# A nanobody interface on ATP:cob(I)alamin adenosyltransferase

The target was ATP:cob(I)alamin adenosyltransferase from Pseudomonadota: MHIDTRQFPLVWMSASGASNWESEFNKLLLQGERFVLLTREIPARDKESDNASRKQLALWLKVNRDQLKHVCAGSIVVVGSQAIALPLQAVLGPLSKAFGYPIRAVAERHLDAEISSLLKRRLD

The starting binder was a nanobody (VHH): QLQLVESGGGLVQAGGSMRLSCAASGSISGNLMGWHRQAPGKQRELVAAIYRGYAKYDDSVKGRFTISRDNTKNTVYLQMNSLKVEDTAVYYCARFDFDNLEKGYWGQGTQVTVSS

Predicted starting complex, target first:
Amino acid sequence: MHIDTRQFPLVWMSASGASNWESEFNKLLLQGERFVLLTREIPARDKESDNASRKQLALWLKVNRDQLKHVCAGSIVVVGSQAIALPLQAVLGPLSKAFGYPIRAVAERHLDAEISSLLKRRLD
Amino acid sequence: QLQLVESGGGLVQAGGSMRLSCAASGSISGNLMGWHRQAPGKQRELVAAIYRGYAKYDDSVKGRFTISRDNTKNTVYLQMNSLKVEDTAVYYCARFDFDNLEKGYWGQGTQVTVSS
């Protein structure tokens, strides 16, 4: 798993590549500045028997939930079409509730508007 | 094999309301359910989806349509308010495939006709 902070406050995530992503995420929490998490990888049920990287990320998010609520404005799954975004948003509902911040799915053409919407949201 | 049977369609005047029902032959608990529609000469489009208690809508129906489910009756509903002529279509209840959200299984459909 790899995270890319070069476009902060946009923080891009991918499952490919090896990195010290926990260390990078921990640095983001210590900075205390608001950010949006972004991915282009749909969180589908695993076709392969094990996705340890996704499991590690889910556990890290659960452990750091309280700190994330102060700085994470939300998360976006970017998809190829609106036909996929709508049912995916319904599936992401329980995750959004569990983590306490918005988790959205949008088509690429809607991405900038959604980022702006999330960054304007107040965190109380 | 899960079977989906839609009902509740018919003729309604613009501005009116109608409720569609989708009876499933087995449990729908834990399933991603939804409604599609297909107007004459157009492609089938997704109208609404529901997973557990989380509902999402296409922009064209947001604020007018409400999807709901009753897992004890294995039934999905679509409440349609403030109906417009452009809502005229065959409406299909669907169960989505979690592995491929573009795929699904749907029933025979029910006709909704909105007259001006």

The starting site was a largely hydrophobic, helical stretch of the target from Ile84 to Pro94. All three binder CDRs reached it, and the binder's Leu32, Leu46, Ala49 and Phe96 gathered around target Pro87. Numbering is sequential along each chain and follows no antibody scheme. However plausible they look, all structures and binding effects here were computed, not measured.

## CDR2 and CDR3 along the helical stretch

The first variant was A55T+F96Y. In CDR2, Ala55 had no lasting contact with the target, while Phe96 in CDR3 lay against target Pro87. The pair was predicted to bind more tightly and became the best design so far. In a shifted pose, Tyr96 reached target Ile84 as well as Pro87, Thr55 grazed target Ala90, and binder Arg52 formed a salt bridge with target Asp46. The new seating may explain the gain, but neither mutation can be credited alone.

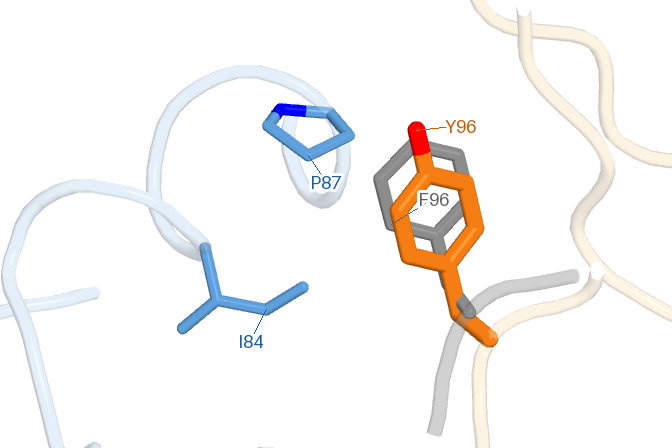
F96Y, with the old binder laid onto the new pose, showing the old side chain in gray, the new one in orange, and target Ile84 and Pro87 in blue. The close-ups each come from a single predicted structure, whose polar contacts are dashed; the discussion ignores those that don't recur across predictions.

K56E reversed the charge of a CDR2 lysine that rested on target Leu86, Gln89 and Ala90. Predicted binding was far weaker, and the mutation was dropped. The variant had no reliable pose, so I can only suggest that glutamate, being shorter, brought its charge too near a surface that lysine's methylenes had covered.

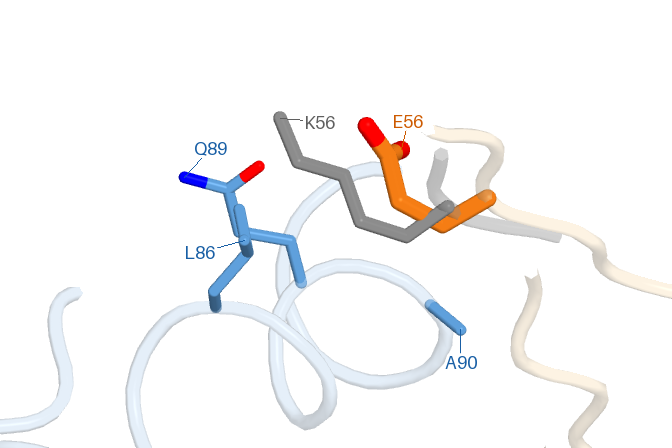
K56E beside target Leu86, Gln89 and Ala90.

Y51F+L101F altered CDR2's Tyr51, which touched target Ala90 and Val91, and CDR3's Leu101, which touched target Ile42 and Ile84. The combination was predicted to be tolerated, ranking about level, and was not kept. Phe51 added target Ala44, Phe101 sat on target Ala83 and Ile84, and binder Arg52 lost its salt bridge. Both positions still offered hydrophobic packing, though opposing effects could also have cancelled.

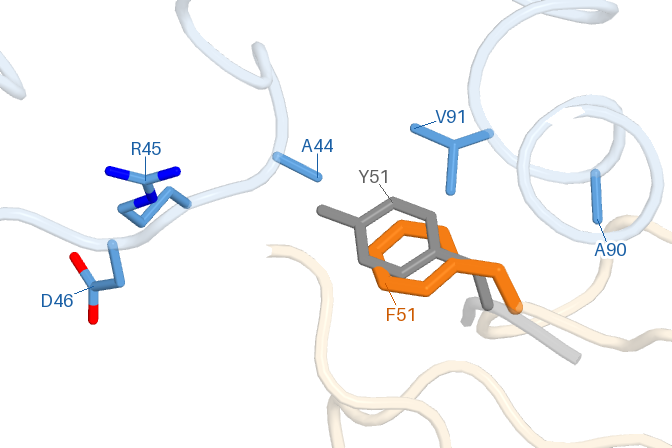
Y51F among target Ala44, Arg45, Asp46, Ala90 and Val91.

L101K put a lysine in place of that same leucine, next to target Ile42 and Ile84. It ranked far lower and was set aside. No dependable complex emerged, but burying a charged amine between aliphatic side chains would probably be costly.

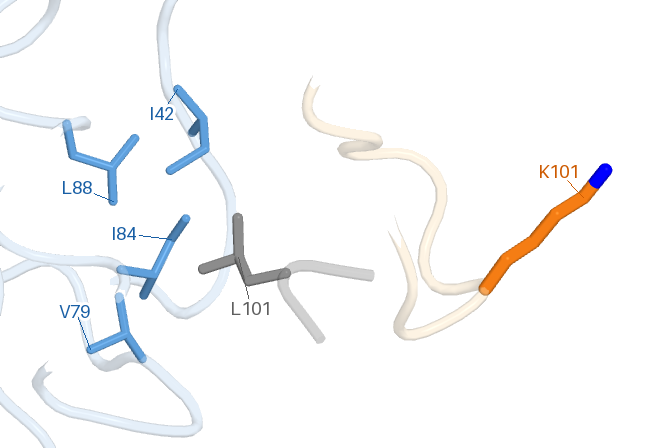
L101K laid onto the earlier design's pose, with target Ile42, Val79, Ile84 and Leu88.

## The flanks of CDR3

G104P replaced a glycine late in CDR3 that made no consistent contact with the target. The mutation was predicted to be advantageous and was carried forward. Pro104 settled against target Ala83 and Ile84, binder His36 also reached Ala83, and binder Phe98 made a backbone-to-backbone hydrogen bond with target Ile42, although the salt bridge from binder Arg52 disappeared. Proline plausibly supplied a compact nonpolar surface while stiffening the loop.

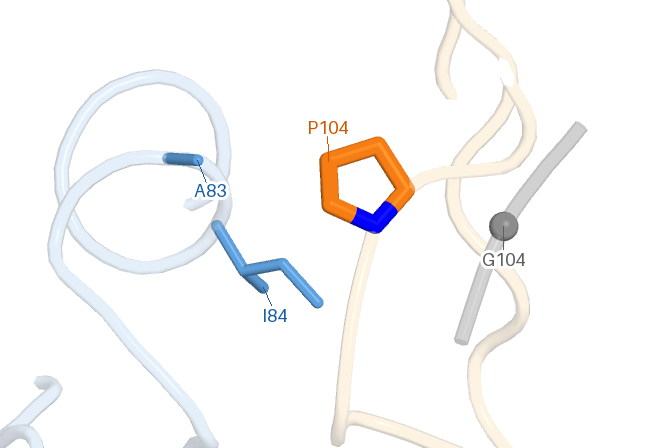
G104P near target Ala83 and Ile84, with the old binder laid onto the new pose.

At the other end of CDR3, Y96L exchanged the ring lying on target Pro87 for a branched aliphatic chain. This variant was predicted to bind much worse, so tyrosine stayed. Leu96 touched target Ile84 and Leu88 instead of Pro87, and the binder's His36 and Pro104 both lost target Ala83. Aromatic faces stack well on proline rings, which may be why hydrophobicity alone was insufficient.

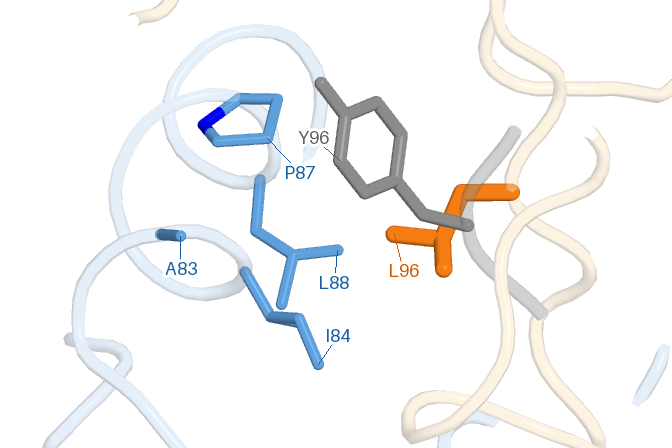
Y96L with target Ala83, Ile84, Pro87 and Leu88.

## CDR2 opposite the target's prolines

A49Y placed a large ring where a CDR2 methyl group had met target Pro87. It was predicted to be severely damaging and was discarded. Tyr49 reached target Ala90 as well as Pro87, but binder Leu32 lost target Val91, binder Tyr54 lost target Pro94, and binder Lys56 lost a hydrogen bond to target Gln89. The extra bulk seems to have propped its neighbours away from the helix.

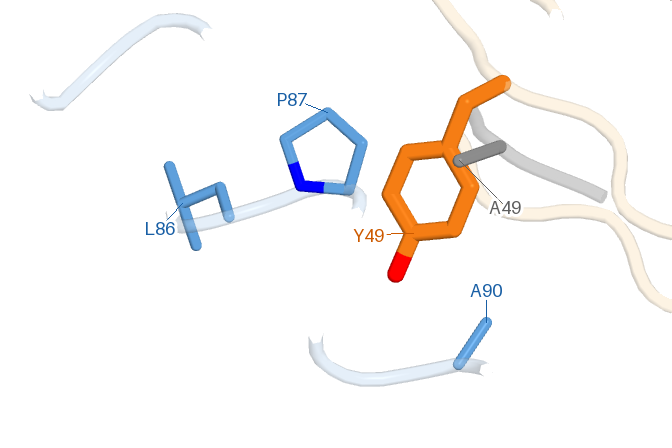
A49Y facing target Leu86, Pro87 and Ala90.

Further along CDR2, Y54H changed the tyrosine resting on target Pro94. Predicted binding was essentially unchanged, and the best design so far kept Tyr54. His54 made the same contact, suggesting that either flat ring could cover this proline.

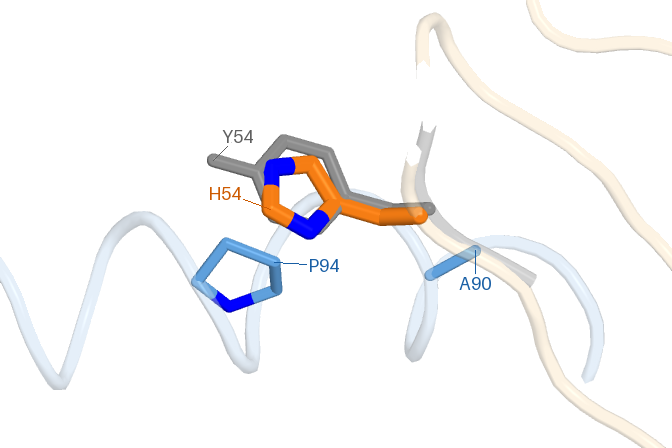
Y54H beside target Ala90 and Pro94.

A49F returned to the alanine against target Pro87, now with a ring lacking a hydroxyl. The variant ranked far lower, and alanine was retained. Phe49 touched target Pro87 and Ala90, while the binder's Leu32, Leu46 and Tyr54 lost target Leu88, Leu86 and Pro94, respectively. Since both rings disturbed the surrounding packing, size was the likelier problem than polarity.

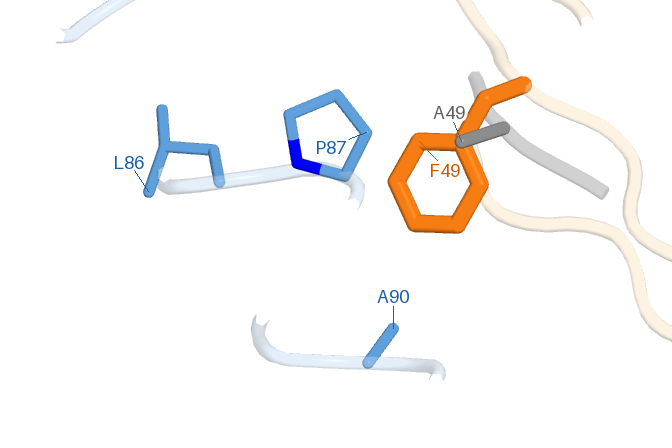
A49F facing target Leu86, Pro87 and Ala90.

## The middle of CDR3

L101I moved the branch point of a side chain that by then lay against target Glu41 and Val79, with its backbone hydrogen-bonded to that of target Gly80. The variant was predicted to bind better and became the best design so far. The pose shifted, and Ile101 nestled among target Ile42, Ile84 and Leu88. Binder Tyr51 gained a hydrogen bond to the backbone of target Arg45, and binder Phe98 met that arginine while giving up its hydrogen bond to target Ile42. Isoleucine's shape probably suited the hydrophobic cluster, enough to offset binder Asp97 coming close to the like charge of target Asp46.

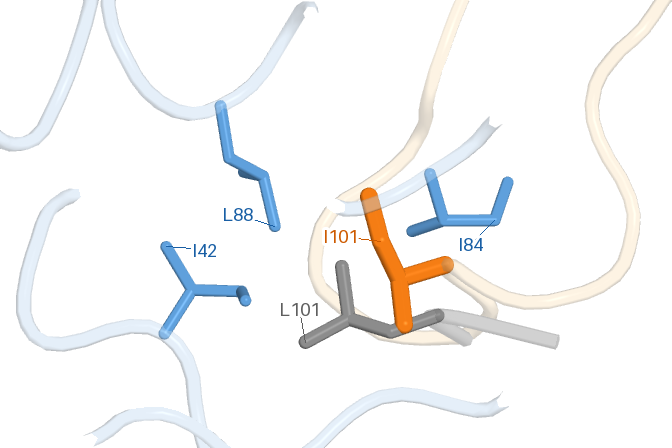
L101I among target Ile42, Ile84 and Leu88, with the old binder laid onto the new pose.

## CDR1, alone and with CDR3

S29K+G30P changed two CDR1 residues at the rim, where Ser29 brushed target Asp46 and Gly30 brushed target Arg45 and Asp46. The pair was predicted to bind more weakly and was not adopted. Neither new residue held a contact, and binder Tyr51 lost its hydrogen bond. Proline may have distorted a turn that glycine allowed, though the lysine's share is unknown.

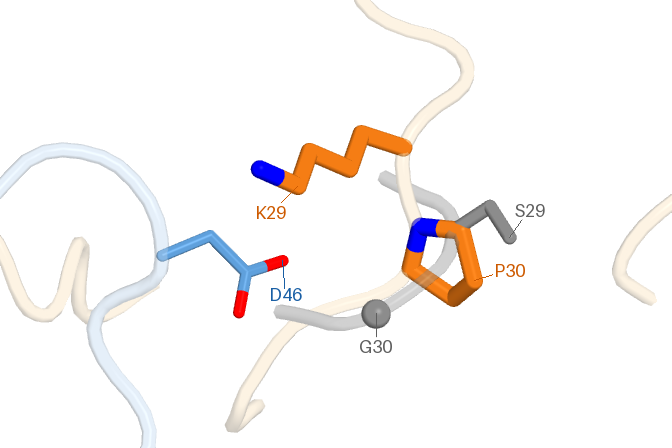
S29K+G30P near target Asp46.

S29Y+P104L combined another replacement of that serine beside target Asp46 with a change to the proline on target Ile84. It ranked much lower and went no further. Tyr29 found no stable partner, while Leu104 still touched target Ile84. Binder Arg52 and Asp99 gained salt bridges, but binder Tyr51 lost target Ala90 and binder Tyr96 lost target Ile84. Losing proline's rigidity would fit the earlier preference for it over glycine, but Tyr29 may have contributed.

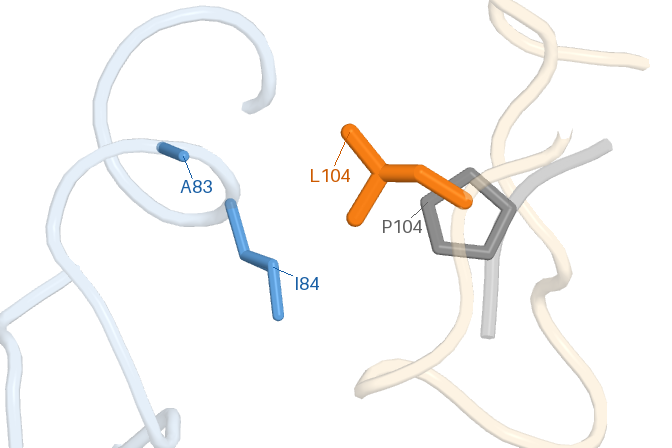
P104L beside target Ala83 and Ile84.

L32W+F98K altered two well-connected residues. Leu32 in CDR1 covered target Pro87, Leu88 and Val91, and Phe98 in CDR3 spanned target Ile42, Ala44, Arg45, Asp46 and Val91. Predicted binding was far worse, and both original residues stayed. With no trustworthy pose to inspect, crowding by tryptophan and the replacement of a packed ring by a charge both remain possible causes.

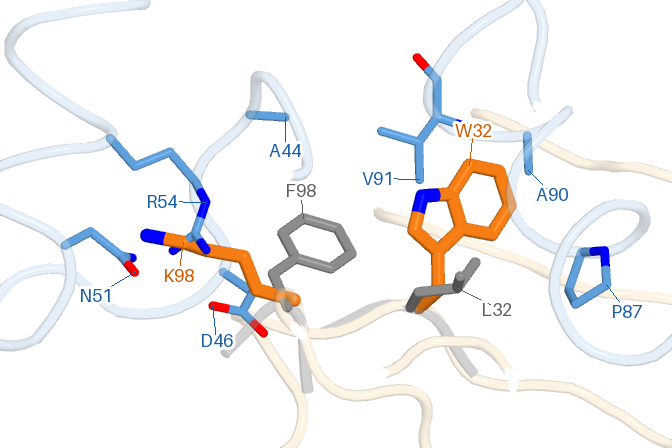
L32W+F98K laid onto the earlier design's pose, with target residues including Ala44, Asp46, Arg54, Pro87 and Val91.

## Around target Arg45 and Arg54

Y51F, this time alone, removed the hydroxyl from a tyrosine that bonded to the backbone of target Arg45 and lay on target Ala90 and Val91. The variant ranked lower, so Tyr51 remained. Phe51 preserved the packing, which points to the missing hydrogen bond as the cost. That bond had been absent when Y51F was tolerated alongside L101F, so the hydroxyl's value apparently depended on the pose.

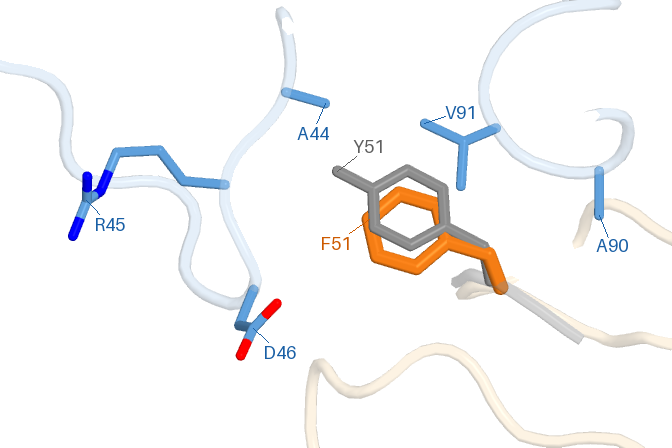
Y51F with target Ala44, Arg45, Asp46, Ala90 and Val91.

R52D+D99E reversed the charge of CDR2's Arg52, which only skimmed target Arg45, and lengthened CDR3's Asp99, which formed a salt bridge with target Arg54. Together they were predicted to be strongly damaging and were left out. Neither new acid kept a steady contact, binder Tyr51 lost its hydrogen bond, and binder Phe98 lost target Ala44. The salt bridge may have needed aspartate's particular reach, although the two mutations were not separated.

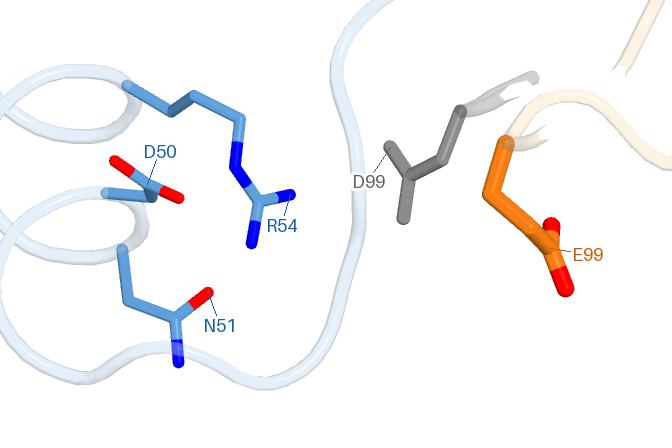
D99E near target Asp50, Asn51 and Arg54.

## CDR3 between target Val79 and Pro87

Y96P substituted proline for the binder tyrosine lying across target Ile84 and Pro87. This variant was predicted to bind far more weakly and was rejected. It could not be placed on the target with confidence. Proline removes both the aromatic face and a backbone NH, so it may have upset the base of CDR3 as well as the packing.

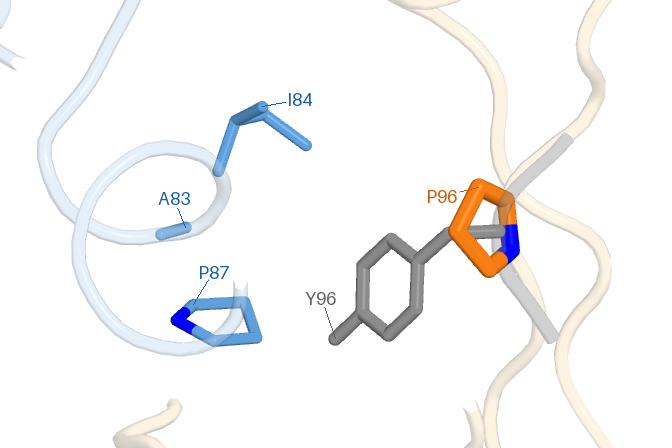
Y96P laid onto the earlier design's pose, with target Ala83, Ile84 and Pro87.

E102F replaced a CDR3 glutamate that leaned on target Val79 and hydrogen-bonded to the backbone of target Gly80. It ranked far lower, leaving glutamate in place. No convincing pose was obtained, but a phenyl ring cannot make that hydrogen bond, and the loop may have lost an anchor.

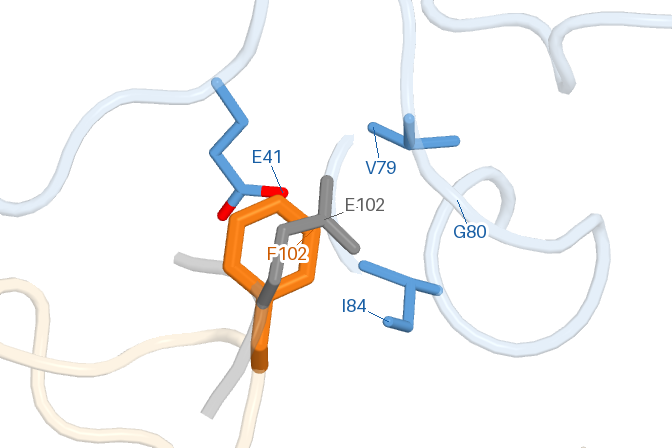
E102F with target Glu41, Val79, Gly80 and Ile84.

## The interface as a whole

The best design overall carried A55T+F96Y+L101I+P104 in place of the starting residues, the proline coming from G104P. It ranked far higher than the start and had a confidently predicted interface.

Its sequence was: QLQLVESGGGLVQAGGSMRLSCAASGSISGNLMGWHRQAPGKQRELVAAIYRGYTKYDDSVKGRFTISRDNTKNTVYLQMNSLKVEDTAVYYCARYDFDNIEKPYWGQGTQVTVSS

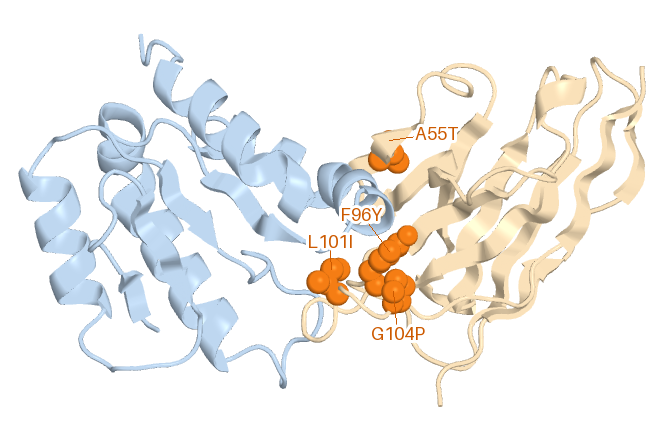
The final complex, with the target in pale blue, the binder in pale orange, and side chains that differ from the start as orange spheres.

The predictions favor a binder that fits closely over the target's hydrophobic helical face. On the binder, that means an aromatic ring at 96 and a small residue at 49 against target Pro87, with isoleucine at 101 and proline at 104 against target Ile84. Binder Leu32, Lys56 and Phe98 extend the packing, though Leu32 and Phe98 were only changed together, and position 54 accepts tyrosine or histidine.

Around this core, the predictions favor well-placed polar groups: the hydroxyl of binder Tyr51 at the backbone of target Arg45, binder Glu102 at the backbone of target Gly80 and, less certainly, binder Asp99 opposite target Arg54. They argue against giving the binder large rings at 49, lysine at 101, glutamate at 56, phenylalanine at 102, or leucine or proline at 96.